Researcher: What is the target?

Modeller: It is a Dps family protein from Peptostreptococcaceae, possibly one domain of the full protein. The site is a helical surface with exposed aromatic side chains, bordered by polar and charged residues and by loops. All structures and binding outcomes here come from computation, so they are predictions rather than measurements.

Researcher: The target sequence is: MNKDLYSMINMLLWDLTVAQRNIQILHWNIKDSNFISIHEYLGQVYNALNNYIDMTAEQLRFQEEFPKGSLSDAIKNSKIPPISSSRNYSQKEVLCLAISNIIALRKAAYDIASFDNNNTEPNLISGFDEQISYYSKVLYFLRSSLLEDCN

The starting design, a 90-residue minibinder, is: GETPAERAARIRKYRRMLTKAARNIPQTKAMIVALKAKKERIKADGGLSRGDRKKALKEVRNDIAGNKLLLKVLQTNQAKLKILLREALA

The two are predicted to dock like this:
């Protein structure tokens, strides 16, 4: 496997790992009148991210590479900061943190899907195109739900 | 506290957000209608394998559920903004 492609896929795996738990924490700790609806939607999101963690790691294994998939690897290397689980989050905080995390995931998947290595694997590209489409749907929900700009 | 200029900016923000809600609520309702029609087309598509149909139905059902959740959020936000705007204009 091309070393740059390996690094990009592993970066997405790290970012997914951190983002999945961040979204789950927001799902636990949202405090607002829209709690039920946003709680349920974030539940769908972190479950989907868990599936994308598995799919992303398996792309490396299909190429006979080992994913650097430990929690320690993710915390050390991800560009997404982990959030605190010991506080309530307002609706604005939840939406803005989730948007930031999903934007990072979509960019990482887009960079992989647009990588040119002279050997285009249809299953590789299709798997990351699926992620990109999903993140766009999530961003539509989150941005449409905002009462004010995130800054 | 709040200056007259700050109050005016807050009122403009609420009006802008209400305009967004007035557009997004009917768009979301229309999306739900379109997704329900898509669900029926998937059920009737004789060209899909049983596995492909099951996967497509799961996806469209999830999309319908997500848009229904969004509609509830948008409607609650609209109600809050109407109250906030009324109070800011008083």
């Amino acid at each position: 496997m091309n070393k740059d492609l390996y690094s990009m896929i592993n970066m997405l795996l790290w970012d997914l790992t951190v983002a999945q738990r961040n979204i789950q924490i927001l799902h636990w700790n949202i405090k607002d009148s829209n709690f039920i609806s946003i709680h349920e939607y974030l539940g769908q999101v972190y479950n989907a991210l868990n599936n994308y963690i598995d799919m992303t790691a398996e792309q490396l294994r299909f190429q006979e590479e080992f994913p650097k998939g430990s929690l320690s690897d993710a915390i050390k290397n991800s560009k997404i900061p982990p959030i605190s689980s010991s506080r309530n989050y307002s609706q604005k905080e939840v939406l803005c943190l989730a948007i930031s995390n999903i934007i990072a995931l979509r960019k990482a998947a887009y960079d992989i899907a647009s990588f040119d290595n002279n050997n285009t694997e249809p299953n590789l590209i299709s798997g990351f195109d699926e992620q990109i489409s999903y993140y766009s749907k999530v961003l539509y929900f989150l941005r449409s739900s905002l009462l004010e700009d995130c800054n | 506290g709040e200056t007259p200029a700050e109050r005016a900016a807050r009122i403009r923000k609420y009006r802008r957000m209400l305009t967004k809600a007035a557009r997004n609520i009917p768009q979301t309702k229309a999306m739900i209608v379109a997704l329900k029609a898509k669900k029926e087309r998937i059920k009737a598509d004789g060209g899909l394998s049983r596995g492909d149909r099951k996967k497509a139905l799961k996806e469209v059902r999830n999309d319908i559920a997500g848009n229904k959740l969004l509609l509830k959020v948008l409607q609650t936000n609209q109600a809050k903004l109407k109250i906030l705007l009324r109070e800011a204009l008083a």

How do they meet?

Modeller: Mostly through the binder's second helix. Its L69 and L70 lie against a patch around target Y41 and F141, its N77 hydrogen bonds to target N34, Q91 and the S145 backbone, and its D63 and K80 form salt bridges with target K137 and D32, respectively. From the first helix, M17 touches target L147 and K20 bonds to the target backbone at R143.

Researcher: Each substitution is in the binder, and the parent sequence is the best design so far. What happens with G66->W and L84->K together?

Modeller: Predicted binding is improved, and this mutant becomes the parent sequence. G66 only grazes the target, whereas tryptophan rests against target Y41, Q44, K137 and F141 and hydrogen bonds to Q44. Position 84 makes no lasting contact as either residue. Filling the space beside the target's aromatic rings is a plausible cause, but the substitutions come together, so neither can take the credit.

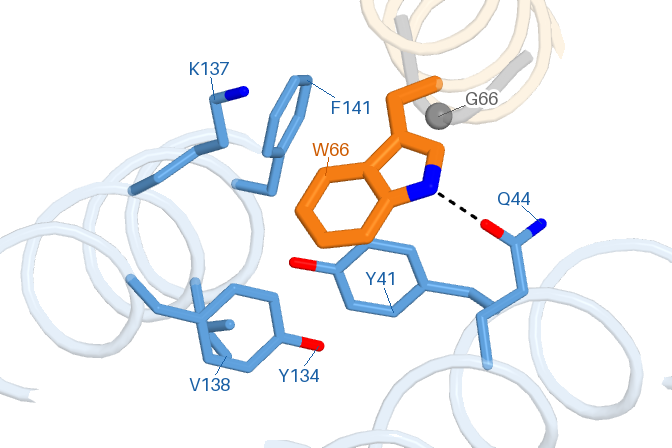
G66->W is shown with target Y41, Q44, K137 and F141, with the old side chain in gray, the new one in orange and target residues in blue. Each close-up shows one of several predicted models, with close polar atoms joined by dashes; the text goes by what most predictions agree on, which may be fewer bonds.

Researcher: What about L69->M with L70->A?

Modeller: This pair sharply reduces predicted binding and is not kept. L69 sits against target S37, E40 and Y41, while methionine only brushes S37 and E40. L70 covers target F141, S144 and S145, while alanine hardly reaches S145. Binder L74 picks up contacts nearby, but the thinner packing on the aromatic patch probably outweighs them. The two substitutions' shares cannot be separated.

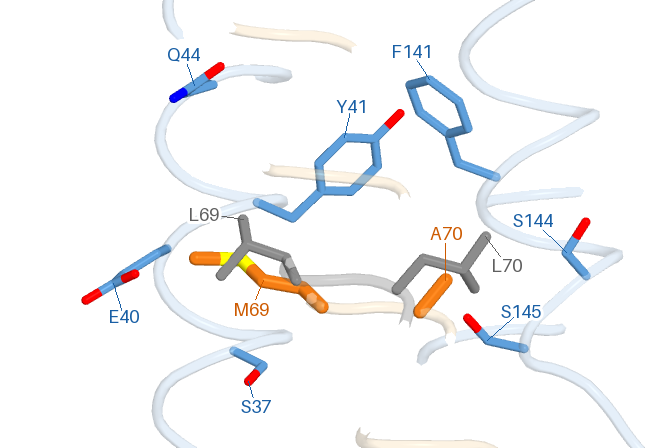
L69->M and L70->A appear near target S37, E40, Y41, F141, S144 and S145.

Researcher: And D63->S?

Modeller: Predicted binding is reduced, so D63 stays. The aspartate forms a salt bridge with target K137, and the uncharged serine finds no stable partner. Binder K20 and A21 also lose their hold on the target loop around L147. The negative charge opposite K137 seems useful.

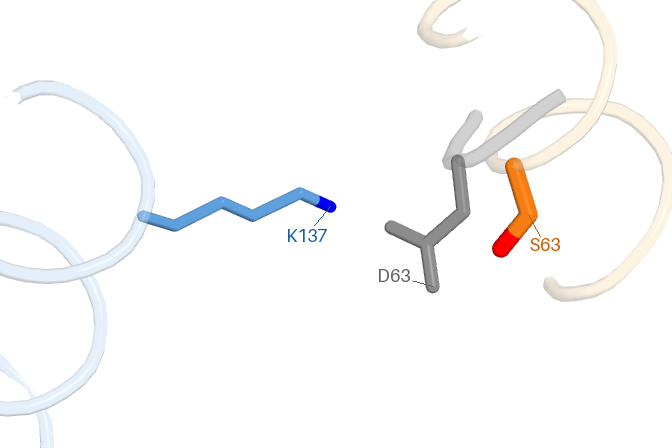
D63->S is drawn with target K137.

Researcher: How does L69->H fare?

Modeller: Predicted binding is greatly reduced, and the parent sequence stands. Histidine touches target S37 and hydrogen bonds to it, but gives up leucine's contacts with E40 and Y41. Binder V73 also comes away from target N34 and I38. A new hydrogen bond apparently cannot replace a nonpolar side chain that fits this surface.

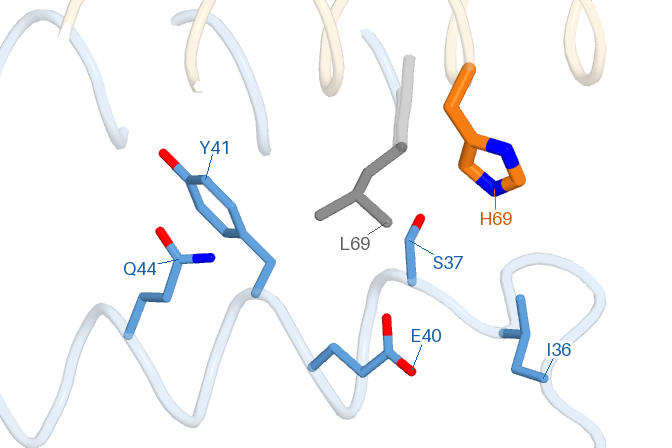
L69->H is shown beside target S37, E40 and Y41.

Researcher: What does K20->N do?

Modeller: It leaves predicted binding much reduced, so lysine is retained. K20 hydrogen bonds to the target backbone at R143 and L146 and lies along L147. Asparagine makes no persistent contact, and binder K13 and M17 lose target E148. Lysine's length likely matters, since it carries an amino group out to the backbone carbonyls while its carbon chain meets the leucine.

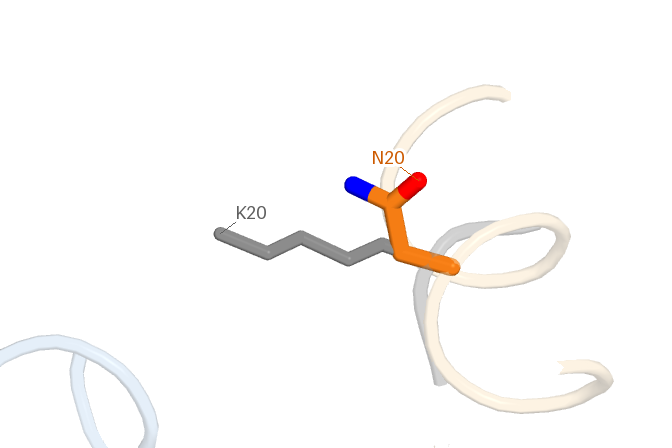
K20->N is shown with the old binder overlaid on the new pose, with no target residue near enough to draw.

Researcher: What about N24->D together with N77->Y?

Modeller: The mutant is set aside, with predicted binding strongly reduced. N24 hydrogen bonds to the backbone of target S144. Aspartate, which cannot donate to a carbonyl, keeps only a glancing contact. Tyrosine at 77 trades hydrogen bonds to target N34 and Q91 for packing on Q91 and L147 and a bond to E148. Binder K20 loses its backbone bonds too. Either substitution, or both, could be responsible.

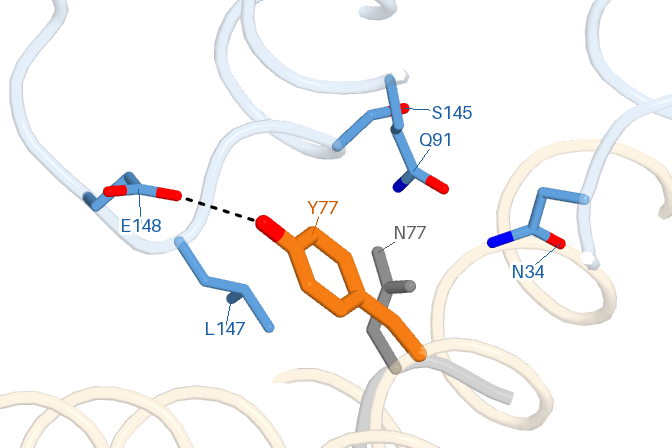
N77->Y is pictured with target N34, Q91, L147 and E148.

Researcher: And K72->G?

Modeller: Predicted binding is reduced by a wide margin, so K72 remains. Its own contacts do not explain this, as both residues merely skim target N34 and S37. Elsewhere, binder K20 loses its bond to target R143, and binder V73 leaves target I38. Glycine's flexibility may unsettle the helix, but that is conjecture.

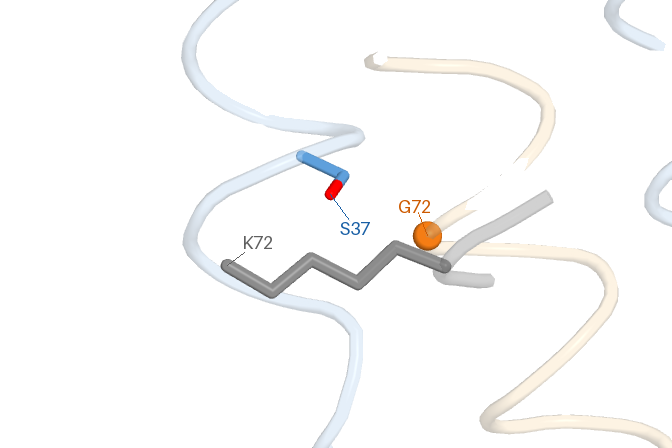
K72->G is shown next to target S37.

Researcher: What comes of N77->S?

Modeller: It improves predicted binding and joins W66 and K84 in the parent sequence. Serine keeps the hydrogen bonds to target N34 and Q91 with a shorter side chain. Binder E59 gains a salt bridge with target K137 and binder T76 settles against target S33, although the T76 bond to target N34 and the K80 bond to target S33 disappear. Perhaps the smaller residue lets the helix seat better while satisfying the same partners.

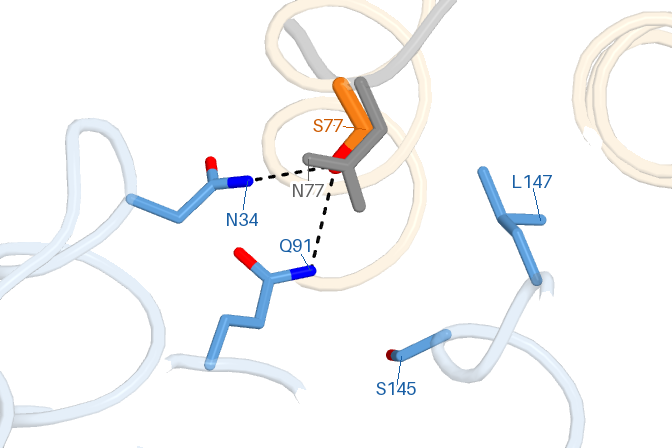
N77->S is drawn among target N34, Q91, S145 and L147.

Researcher: How about N24->H with L70->I?

Modeller: Together they greatly reduce predicted binding, and neither is carried forward. Histidine lacks the N24 hydrogen bond to the target S144 backbone. Isoleucine still meets target F141 and S144 but misses S145, and its branch close to the backbone suits a helix less well than leucine's shape. The binder's K20 bond to target R143 and E59 bridge to target K137 also go. The cause cannot be pinned on one substitution.

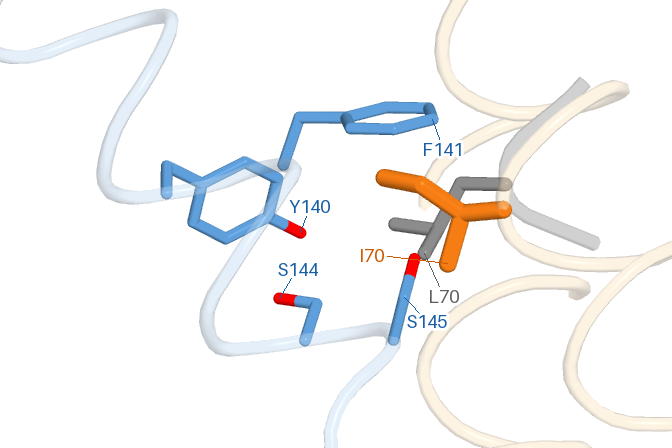
L70->I appears with target Y140, F141, S144 and S145.

Researcher: And E59->S?

Modeller: Predicted binding is essentially unchanged, and the parent sequence keeps E59. Serine gives up the salt bridge to target K137 and makes no lasting contact in its place. Binder D63 is still available to that lysine, which may make the glutamate dispensable.

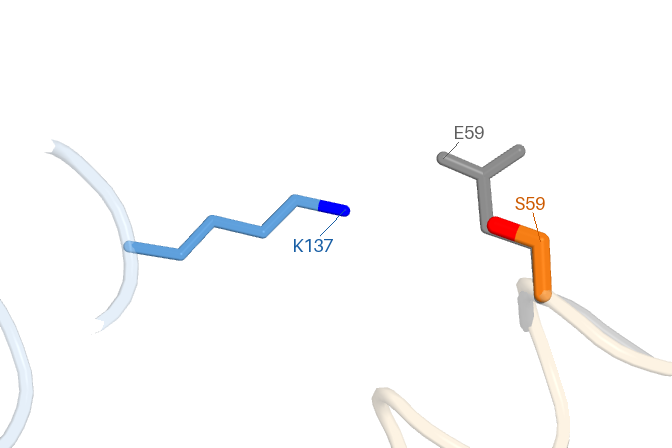
E59->S is shown with target K137.

Researcher: What does L69->A do?

Modeller: Predicted binding is heavily reduced, so leucine stays. It spans target S37, E40, Y41 and F141, whereas alanine scarcely reaches S37 and F141. Binder W66 also loses target Y140 and F141. Methionine, histidine and alanine all lose the packing on Y41, which suggests that leucine's particular size and shape suit this spot.

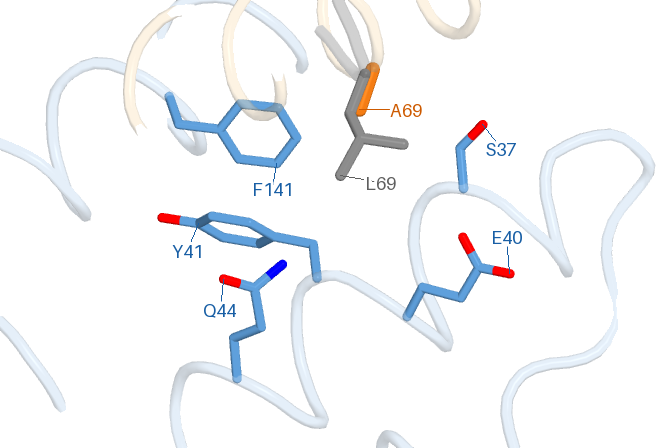
L69->A is pictured against target S37, E40, Y41 and F141.

Researcher: What about W66->N?

Modeller: Predicted binding is improved, and N66 enters the parent sequence. In the design it replaces, tryptophan lies against target Y41, Y140 and F141 without a hydrogen bond to Q44. Asparagine keeps only the Y41 packing but makes that bond. A large ring is evidently unnecessary, and a compact polar group may fit better between Y41 and Q44, though the contacts alone do not settle why.

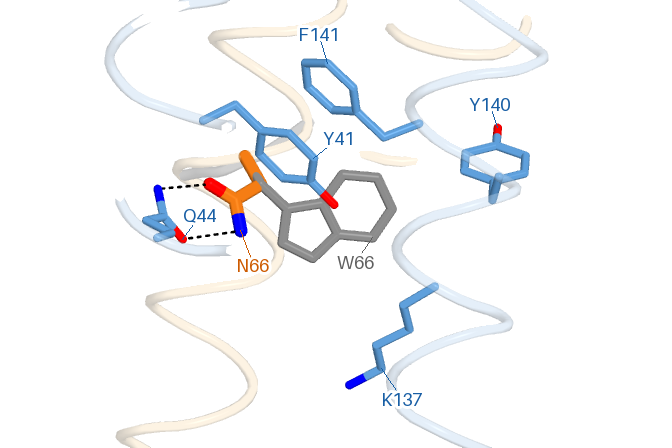
W66->N is shown with target Y41, Q44, Y140 and F141.

Researcher: And K80->R?

Modeller: This leaves predicted binding about the same, and K80 is kept. Both residues form a salt bridge with target D32. Arginine adds a hydrogen bond to target S33 without clear benefit, so either positive side chain seems to serve.

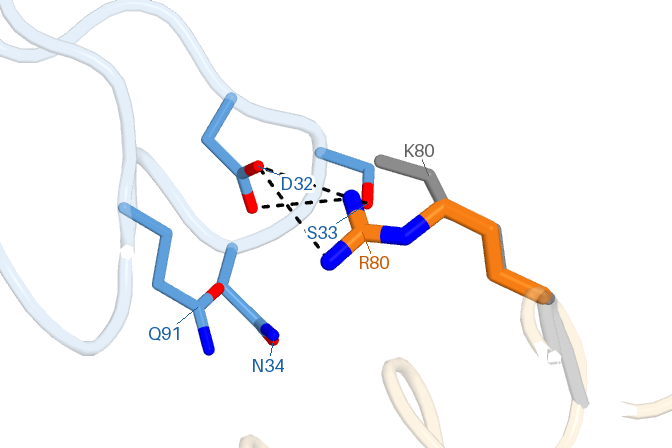
K80->R is drawn near target D32, S33 and N34.

Researcher: How does N62->Q fare?

Modeller: Predicted binding is effectively unchanged, so the parent sequence stays as it is. Asparagine only just reaches target Q44, while the longer glutamine hydrogen bonds to it. Binder N66 already bonds to Q44, so another partner may add little.

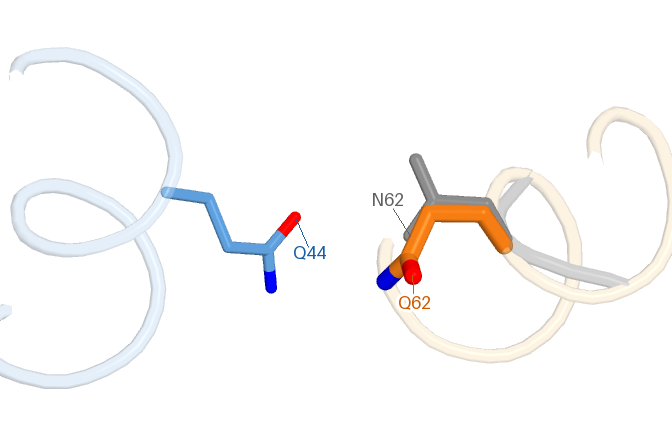
N62->Q is shown beside target Q44.

Researcher: What happens with S77->R?

Modeller: It reduces predicted binding substantially and is not adopted. Arginine lies against target Q91 and L147 and forms a salt bridge with E148, but loses serine's hydrogen bonds to N34 and Q91. Binder V73 also loses its packing and backbone bond to target N34. Like tyrosine here, arginine reaches E148 at the expense of the nearer partners, suggesting that this position needs a small polar residue.

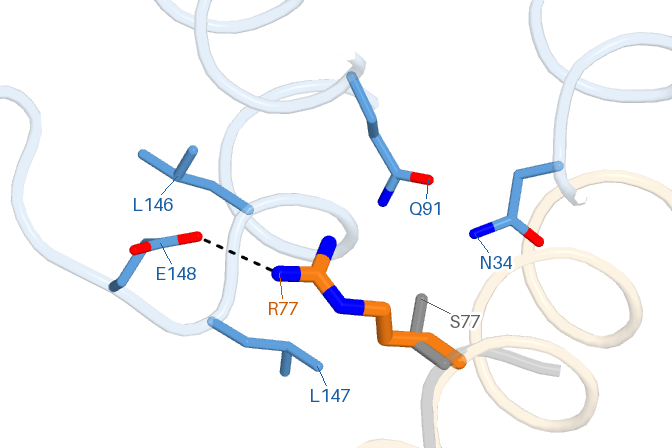
S77->R appears with target N34, Q91, L147 and E148.

Researcher: Which design is best overall?

Modeller: The one that differs from the start by G66->N, N77->S and L84->K. Its predicted binding is greatly improved over the starting design, and its interface is modelled with confidence. The contribution of K84 is never isolated.

Its sequence is: GETPAERAARIRKYRRMLTKAARNIPQTKAMIVALKAKKERIKADGGLSRGDRKKALKEVRNDIANNKLLLKVLQTSQAKLKIKLREALA

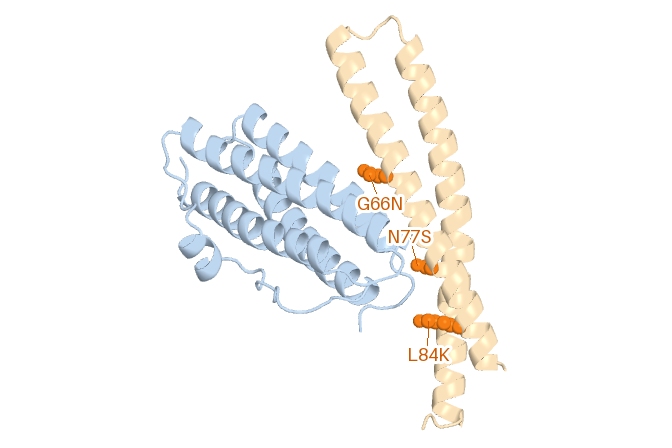
The whole final complex is shown with the target in pale blue, the binder in pale orange and the side chains that differ from the start as orange spheres.

Researcher: So what does this target want from a binder?

Modeller: The predictions favor a leucine at binder position 69 against target Y41 and F141, flanked by small polar residues: asparagine at 66 for target Q44, and serine at 77 for target N34 and Q91. They favor a long lysine at 20 to reach the target backbone near L146, and an aspartate at 63 opposite target K137. At 80, either lysine or arginine pairs with target D32. L70 and N24 also look worth keeping, though they are only ever changed alongside other positions.

The predictions argue against shrinking or adding polarity to position 69, shortening 20, removing the charge at 63, and putting glycine at 72 or a bulky residue at 77. Extra polar contacts at 59, 62 and 80 make little difference to predicted binding, so a new bond appears to matter less than preserving the fit at the centre of the interface.